Reworking a minibinder for an Anaerocolumna tyrosine recombinase, one mutant at a time

Some protein surfaces ask a binder for one kind of chemistry. This one asks for several at once. Part of the site is a strand region with exposed greasy side chains, including two phenylalanines, and lysine and glutamate sit right beside them. Next to it lies a helical region where arginines and a glutamate are interspersed with hydrophobic residues. A binder has to cover the greasy parts without burying a charge that has no partner, and it has to put its own charges opposite the right ones.

The target is a tyrosine-type recombinase/integrase from Anaerocolumna, a member of a family of enzymes that cut and rejoin DNA. The binder is a 64-residue helical minibinder. Both the structures and the effects described here are computed, resting on a structure prediction model's own rating of the interface, and nothing has been measured.

Target sequence: MEALCIQLMFQLGVRIEESVALKFSDIEYGKIAIQRMEEKVLVFDGKSFKSAGVQIVEHLKKENDSEYRFILLTDVAKEIIRKAKLLNPDGEFIFERNGERLTARAVTYWLSKYCRDAGVTYKSPHCTRRTTASRLSNEGLPLDMIRDILGQVDEKTTLGYIYNPNTEQENLDIMNKALNSSNKKNKKN

Starting binder sequence: DERAAVGRVLKAYLKEPDGEEPPIAKRLMKSDSPKVREFARAFSEMFEAGEEDDFVALWRAFRQ

Structure prediction before any mutation:
């Protein structure tokens, strides 16, 4: 289950905290809505900042669109979700283990362990978003669509890319080509 | 005050989230306040890890 979560996170270019909060009900007509996230709760105990667990926060629509978006599903992303449904047929969240939602910590632990066991450098979820943005930009995906896919709150981070809008189908074809052409060579599972 | 100094770190980060670590964050590691020093240390660890959502939780914990 953790491996499927990691694979989908790479395919969508979302934050790990967003990926673990995805529900099957978020899927609609070849798109997935990014509308909630896991959030850490920290407390200061007088000596250091310590974890006090996690919570799910629902993103409300605001004047700032970066907190609520739709992402087109690639063919690989659809296959990952289908496999997750086979392993979790009754779940509300896409990624559950023993009837409980996977946490960002659990997925991060498995990602770190997997990288060490395979002898590869661990990459943070933030670096994953930048990798996805670079791949999509190199394949000519429109800048506003890249921003929407990655949920960036600051347009300055995407100002280096110039392109024209495409149709939804043209964008999906580009995304399938960009995201999936190298995954077989560079990653396991 | 301490809250204002920490607020400036987060504002500088939010203005340029893909930029370099704000220089004020490193200066706060030398603060006379233990809580500010721990904030600065935690911020730098989270910044290097690219865990931007943790900054919100860190700020909420600091302002309490």
């Amino acid at each position: 289950m953790e491996a499927l979560c990691i694979q989908l996170m790479f395919q969508l270019g979302v934050r790990i905290e967003e990926s673990v909060a995805l529900k099957f009900s978020d899927i609609e007509y070849g798109k997935i809505a990014i509308q909630r996230m896991e959030e850490k709760v920290l407390v200061f105990d007088g000596k250091s900042f310590k974890s006090a667990g996690v919570q799910i926060v629902e993103h409300l629509k605001k004047e700032n669109d970066s907190e609520y978006r739709f992402i087109l599903l690639t063919d690989v992303a659809k296959e990952i979700i289908r496999k997750a449904k086979l392993l979790n047929p009754d779940g509300e969240f896409i990624f559950e283990r023993n009837g409980e939602r996977l946490t960002a910590r659990a997925v991060t632990y498995w990602l770190s362990k997997y990288c060490r066991d395979a002898g590869v450098t661990y990459k943070s979820p933030h670096c994953t978003r930048r990798t996805t943005a670079s791949r999509l930009s190199n394949e000519g995906l429109p800048l506003d669509m890249i921003r929407d896919i990655l949920g960036q709150v600051d347009e300055k981070t995407t100002l280096g890319y110039i392109y024209n809008p495409n149709t939804e189908q043209e964008n999906l074809d580009i995304m399938n080509k960009a995201l999936n052409s190298s995954n077989k060579k560079n990653k396991k599972n | 005050d301490e809250r204002a100094a920490v607020g400036r770190v987060l504002k500088a980060y939010l203005k340029e989230p893909d930029g370099e670590e704000p220089p004020i964050a490193k200066r706060l590691m030398k603060s006379d306040s233990p809580k500010v020093r721990e904030f600065a240390r935690a911020f730098s660890e989270m910044f290097e890890a690219g865990e931007e959502d943790d900054f919100v939780a860190l700020w909420r914990a600091f302002r309490q």

In the starting model, helices 3 and 4 of the binder cover the target's strands. Binder residues Lys35, Glu38, Phe39, Leu58, Ala61 and Phe62 gather around target Phe49, and several of them also reach target Leu42 or Phe44. Around this core are charge pairs: binder Glu51 and Asp54 with target Lys40, binder Arg60 with target Glu39, and binder Asp53 with target Arg15. Every change below is made in the binder, and each mutant is compared with the working design, meaning the best one so far.

The first mutant carries E52Q and D54V, and it is a poorer predicted binder than the starting design. Both residues sit near the start of helix 4. Before the change, Glu52 hydrogen-bonds to target His126, while Asp54 lies against target Lys40 and forms a salt bridge with it. The model cannot place the mutant reliably, so its new contacts are unknown. Valine has no charge to offer Lys40, which probably hurts, but the pair was changed together and the blame cannot be divided. The working design stays as it was.

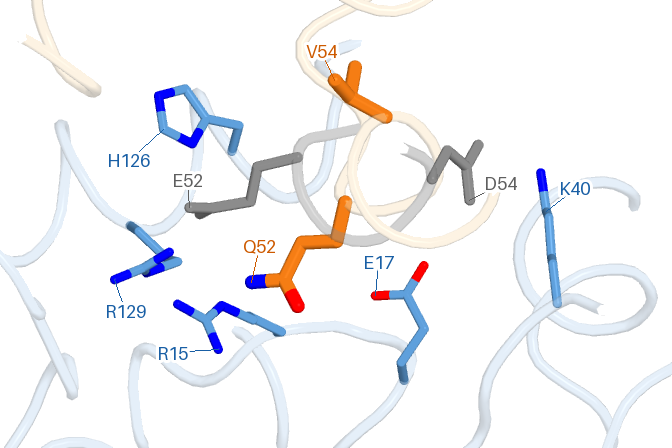
Close-up of E52Q and D54V, with the mutant laid onto the earlier design's pose: old side chains in gray, new ones in orange, and target residues including Lys40 and His126 in blue. In every panel, a dashed line is a polar contact in that particular model; the text goes by what most predictions agree on, which may be fewer bonds.

Next comes A61R, a single change on helix 4, and it is predicted to be deleterious. Ala61 is a small residue set against target Leu42, Val43 and Phe49. Arginine is long and charged, so it likely fits poorly in a spot that a methyl group fills among hydrophobic neighbours. The model gives no dependable position for the new side chain, and the change is not kept.

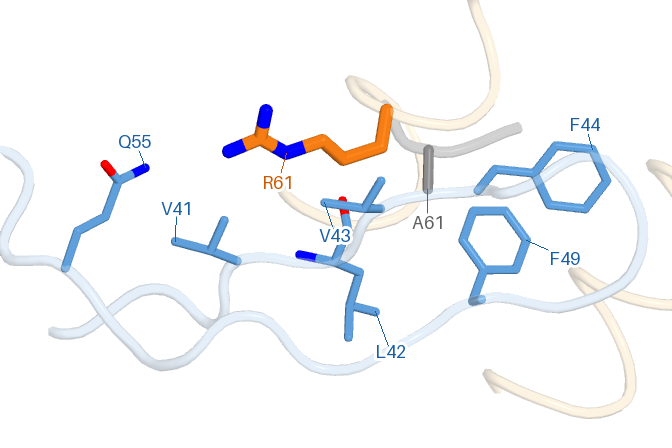
Close-up of A61R, with target residues Leu42, Val43, Phe44 and Phe49 among those drawn.

L58F is also a single change on helix 4, and the modelled interaction gets weaker. Leu58 rests on target Leu42 and Phe49. Phenylalanine is just as greasy, so loss of hydrophobic character is not the issue. Its larger, flat ring may simply not suit the space that leucine occupies, though with the mutant's pose uncertain this remains a guess. Leu58 stays.

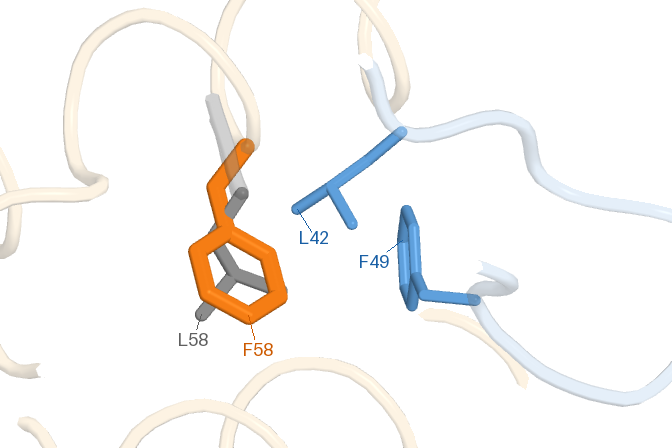
Close-up of L58F, with target residues Leu42 and Phe49.

In the next mutant, K35S shortens a side chain on helix 3, and the change is predicted to be harmful. Lys35 lies across target Phe44 and Phe49, where the carbon chain of a lysine can cover aromatic rings even though its tip is charged. Serine is much shorter and probably leaves those rings less covered. Its actual contacts are not resolved, and the working design keeps Lys35.

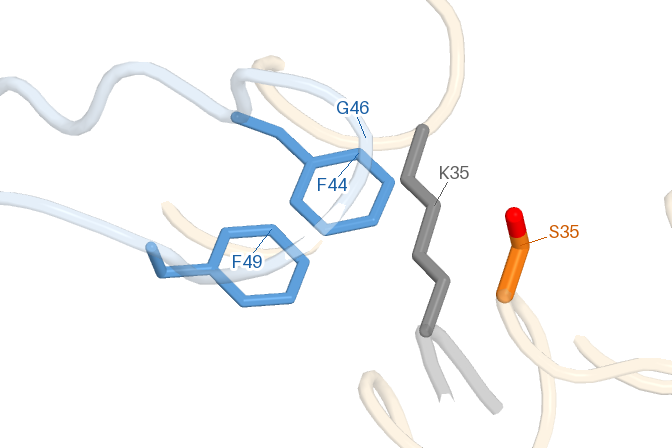
Close-up of K35S, with target residues Phe44, Gly46 and Phe49.

K35R and E38M are tried together on helix 3, and the result is a poorer predicted binder. Lys35 touches target Phe44 and Phe49, and Glu38 touches the same two residues plus target Ser48. On paper both swaps look reasonable: arginine keeps the positive charge, and methionine is greasier than glutamate. The old contacts do not explain the drop, the new ones are not confidently modelled, and neither change can be singled out. Both are dropped.

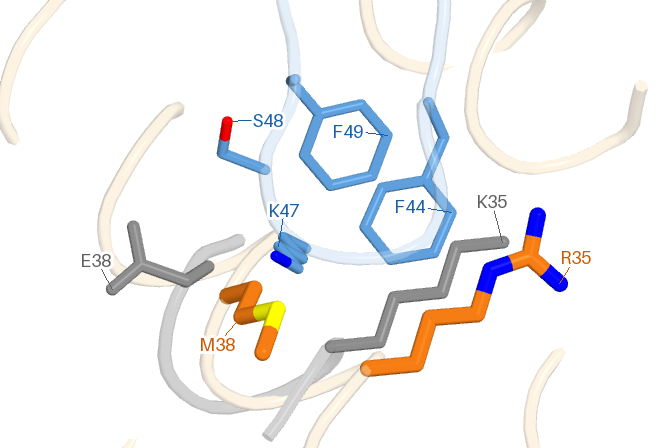
Close-up of K35R and E38M, with target residues Phe44, Lys47, Ser48 and Phe49.

A mutant with four changes follows: E38L and F39M on helix 3, G50L in the loop before helix 4, and D54N on helix 4. Together they are predicted to be deleterious. Glu38 and Phe39 both lie against target Phe49, Gly50 only grazes target Ser124, and Asp54 pairs with target Lys40. Asparagine is close to aspartate in size but neutral, so the salt bridge to Lys40 cannot survive, which is a likely part of the loss. The mutant's pose is too uncertain to say more, and none of the four is carried forward.

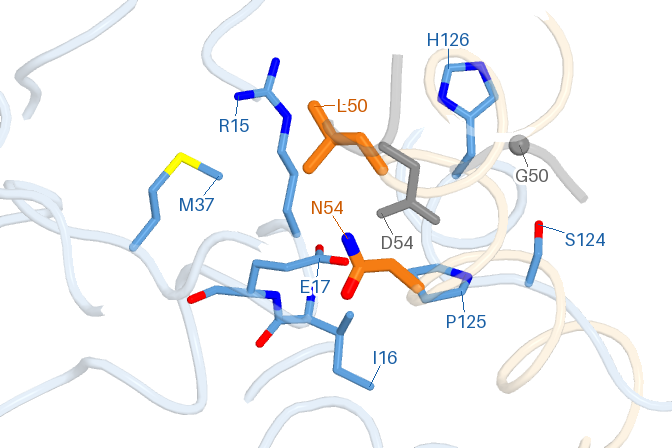
Close-up of G50L and D54N, with the mutant laid onto the earlier design's pose and target residues Ser124, Pro125 and His126 among those drawn.

L14W is a single change on helix 1, and it makes a poorer predicted binder. In the working design Leu14 has no lasting contact with the target, and the tryptophan is not placed with confidence. The contacts therefore offer no explanation. Leu14 remains.

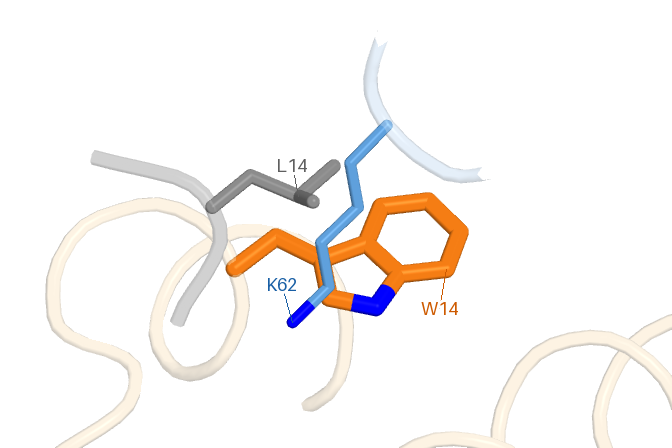
Close-up of L14W, with target residue Lys62.

E38V and D54F come as a pair, one on helix 3 and one on helix 4, and the modelled interaction gets weaker. Glu38 sits by target Phe44, Ser48 and Phe49, and Asp54 is again the partner of target Lys40. Phenylalanine is large and uncharged, so it probably gives up the attraction to Lys40. With no trustworthy pose, the share due to E38V stays unknown. The working design is still the starting one.

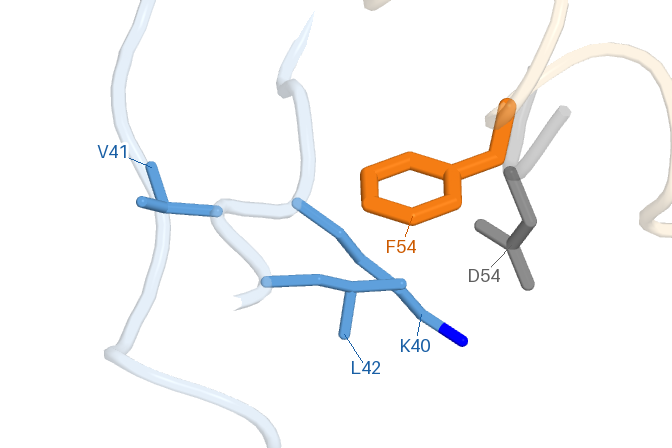
Close-up of D54F, with the mutant laid onto the earlier design's pose and target residues Lys40, Val41 and Leu42.

Y13W is a single change on helix 1, and it is a much better predicted binder. Tyr13 makes no steady contact with the target. Trp13 lies against target Arg129 and Thr132, and its backbone hydrogen-bonds to Arg129. Tryptophan's larger aromatic surface likely helps it to cover this part of the target helix. Elsewhere, the side chain of binder Asp53 gains a hydrogen bond to the backbone of target Cys127 and is no longer close to the like-charged target Glu17, while Ala57 loses its contact with target Lys40. Y13W joins the working design.

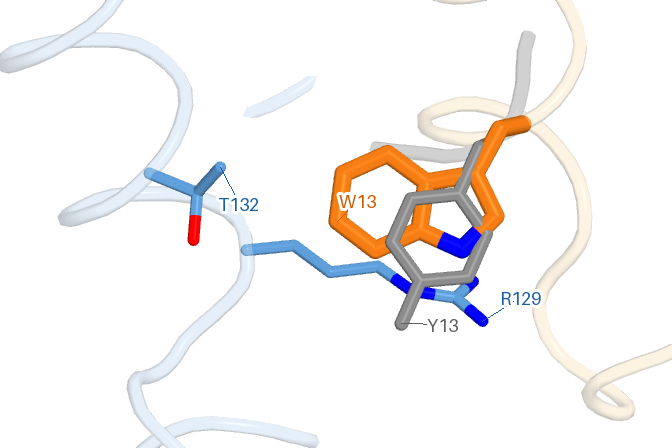
Close-up of Y13W, with the old binder laid onto the new pose and target residues Arg129 and Thr132.

The next mutant combines W13D on helix 1, G50S in the loop, and A57I and A61V on helix 4. It is a much poorer predicted binder. Trp13 covers target Arg129 and Thr132, Gly50 barely reaches target His126, Ala57 sits on target Leu42, and Ala61 nestles against target Leu42, Val43 and Phe49. Aspartate is small and has no aromatic surface, so the cover provided by Trp13 is probably lost. The two bulkier residues on helix 4 may also contribute, but nothing here separates the four, and the mutant's own contacts are unclear. All are rejected.

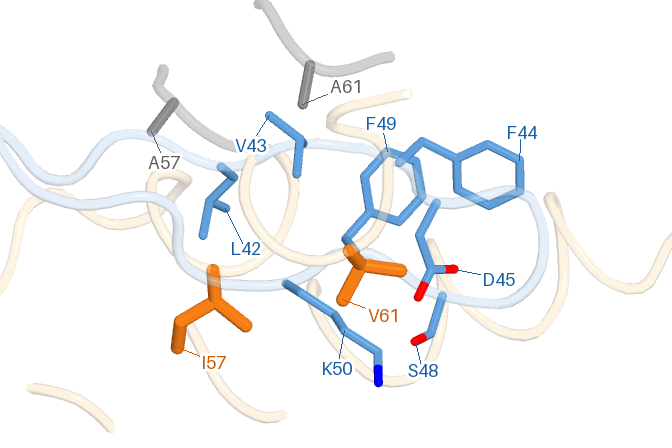
Close-up of A57I and A61V, with the mutant laid onto the earlier design's pose and target residues Leu42, Val43, Phe44 and Phe49 among those drawn.

K11L on helix 1 and A57P on helix 4 are tested together, and the pair is predicted to be beneficial. Lys11 only brushes target Met145, whereas Leu11 settles against target Met145 and Ile146. Ala57 touches target Leu42, and Pro57 touches both Leu42 and target Glu39. A greasy leucine is a more natural neighbour than a charged lysine for methionine and isoleucine, which may be part of the gain. How much each change contributes cannot be told. Both enter the working design.

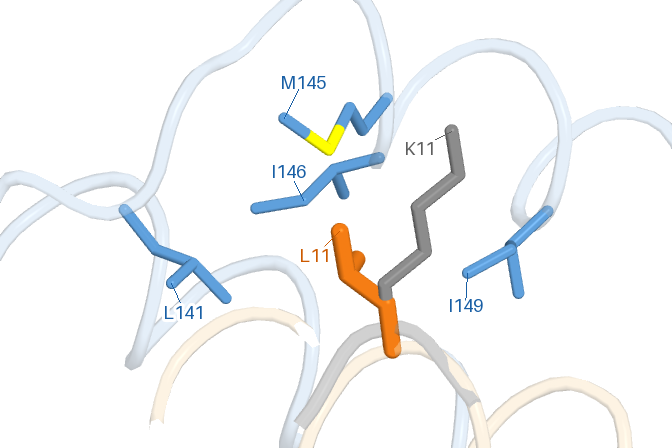
Close-up of K11L, with target residues Leu141, Met145, Ile146 and Ile149.

Four changes come next: P17D in the loop after helix 1, R41M on helix 3, and D53E and R60K on helix 4. The modelled interaction gets much weaker. Pro17 and Arg41 make only marginal contacts, with target Arg129 and Ser48. Asp53 does more, with a salt bridge to target Arg15, a hydrogen bond to the backbone of target Cys127, and contact with His126. Arg60 forms salt bridges with target Glu39 and Glu139. D53E and R60K keep the sign of the charge but alter the side chain's length or shape, so matching charge alone may not be enough. That is tentative, since the four are not separated and the pose is uncertain. None is kept.

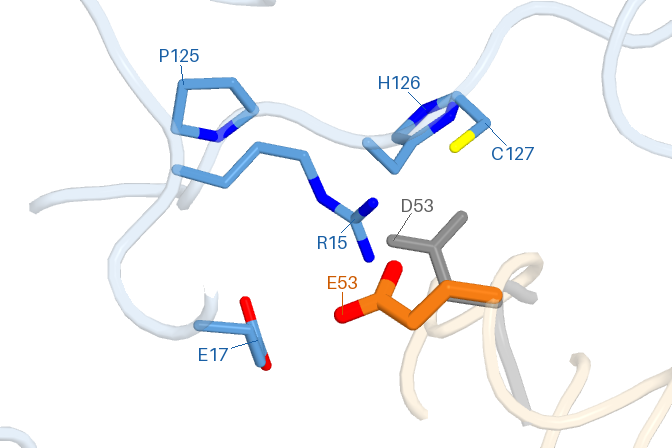
Close-up of D53E, with the mutant laid onto the earlier design's pose and target residues Arg15, His126 and Cys127 among those drawn.

K35D and R41F on helix 3, E51K in the loop and D54S on helix 4 make up the following mutant, which is a far poorer predicted binder. Lys35 covers target Phe44 and Phe49, Arg41 scarcely meets target Ser48, and Glu51 and Asp54 both form salt bridges with target Lys40. E51K puts a positive charge where a negative one had faced Lys40, and D54S removes the other negative charge, so repulsion in place of attraction is a likely contributor. The individual effects stay tangled, and the new contacts are unresolved. The working design does not change.

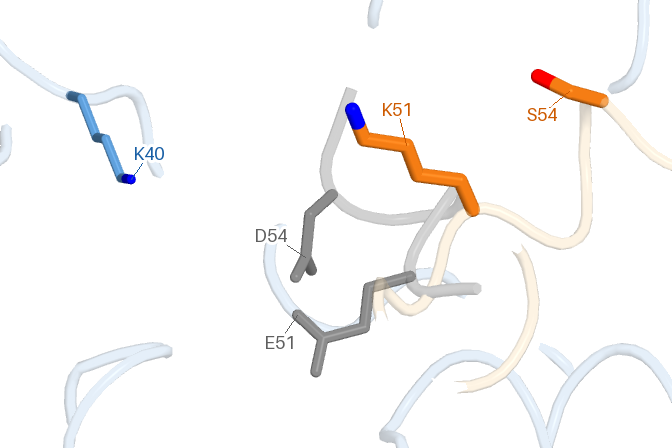
Close-up of E51K and D54S, with target residue Lys40.

K35Q and A61R are then combined across helices 3 and 4, and the mutant is predicted to be strongly deleterious. Lys35 still lies over target Phe44 and Phe49, and Ala61 still fits against target Leu42, Val43 and Phe49. A61R was already harmful on its own in the starting design, and the same mismatch of size and charge probably applies here. What K35Q adds cannot be read from this pair, whose pose is not reliable. Both residues stay as they were.

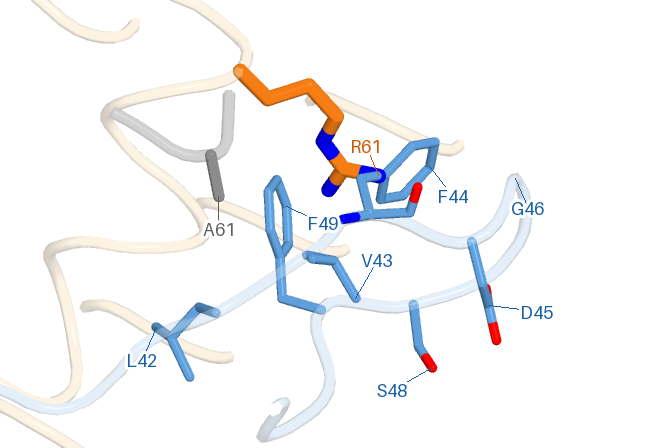
Close-up of A61R, with the mutant laid onto the earlier design's pose and target residues Leu42, Val43, Phe44 and Phe49 among those drawn.

L10F on helix 1, E16M and D18P in the loop after it, and E38A on helix 3 form the next mutant, and it is a better predicted binder. Leu10 hardly meets target Leu136 and Leu141, while Phe10 lies firmly against both. Position 16 keeps its backbone hydrogen bond to target Arg129, and Pro18 makes slight contact with that same arginine. Ala38 still touches target Phe44 and Phe49 but no longer Ser48. There are losses too: Phe39 leaves target Phe49, Asp53 leaves Cys127, and Arg60 no longer lies against Glu139. The larger hydrophobic surface of Phe10 probably helps, but the four changes share the credit. All four are carried forward.

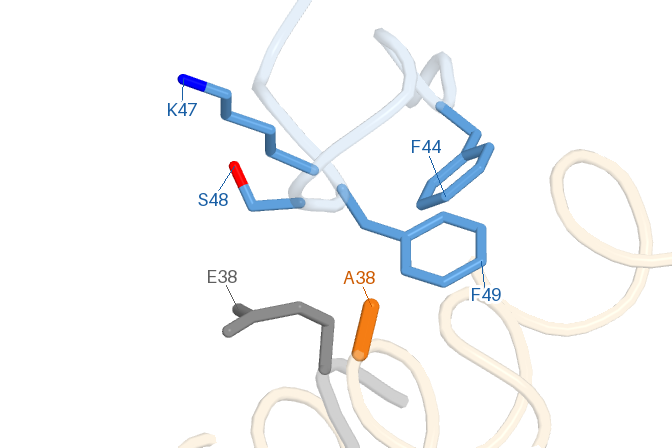
Close-up of E38A, with target residues Phe44, Lys47, Ser48 and Phe49.

That mutant is the best design of the series, and it is a far better predicted binder than the starting one. It carries seven changes: L10F, K11L, Y13W, E16M, D18P, E38A and A57P.

Final binder sequence: DERAAVGRVFLAWLKMPPGEEPPIAKRLMKSDSPKVRAFARAFSEMFEAGEEDDFVPLWRAFRQ

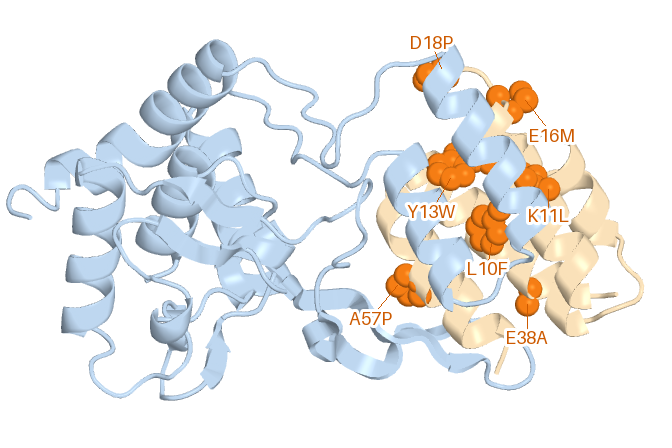
The whole final complex, with the target in pale blue, the binder in pale orange, and the side chains that differ from the start as orange spheres.

What does this target want from a binder? On the helical side, the predictions favor a greasy, partly aromatic face on helix 1. Tryptophan at position 13, over target Arg129 and Thr132, has the clearest support because it was tested alone. Phenylalanine at 10, against target Leu136 and Leu141, and leucine at 11, against target Met145 and Ile149, fit the same picture, though each arrived with other changes. Leucine is favored over tryptophan at 14, so a bigger side chain is not a general remedy.

On the strand side, the predictions favor close-fitting residues around target Leu42, Phe44 and Phe49. Position 61 should stay small: arginine is predicted to be harmful there, and valine appeared only in a losing combination. Leucine is preferred to phenylalanine at 58. Lysine is the best choice seen at 35, where serine alone is predicted to be harmful, while arginine, glutamine and aspartate failed only alongside other changes. At 38, alanine belongs to the best design, and methionine, leucine and valine appear only in losing groups, which hints at a preference for a small residue without proving it. Proline at 57 is compatible with the best design, but its own effect is unknown.

Charges need the right partners. Target Lys40 is met by acids at 51 and 54, and every mutant that replaced Asp54 with an uncharged residue is a poorer predicted binder, though always with other changes present. Arg60 and Arg63 pair with target Glu139, and Arg60 also pairs with Glu39, so the predictions favor keeping arginine at both. The things to avoid are a long charged side chain at 61, a positive charge facing Lys40, and the loss of the aromatic cover at 13, with the last two inferred from mutants that carried several changes.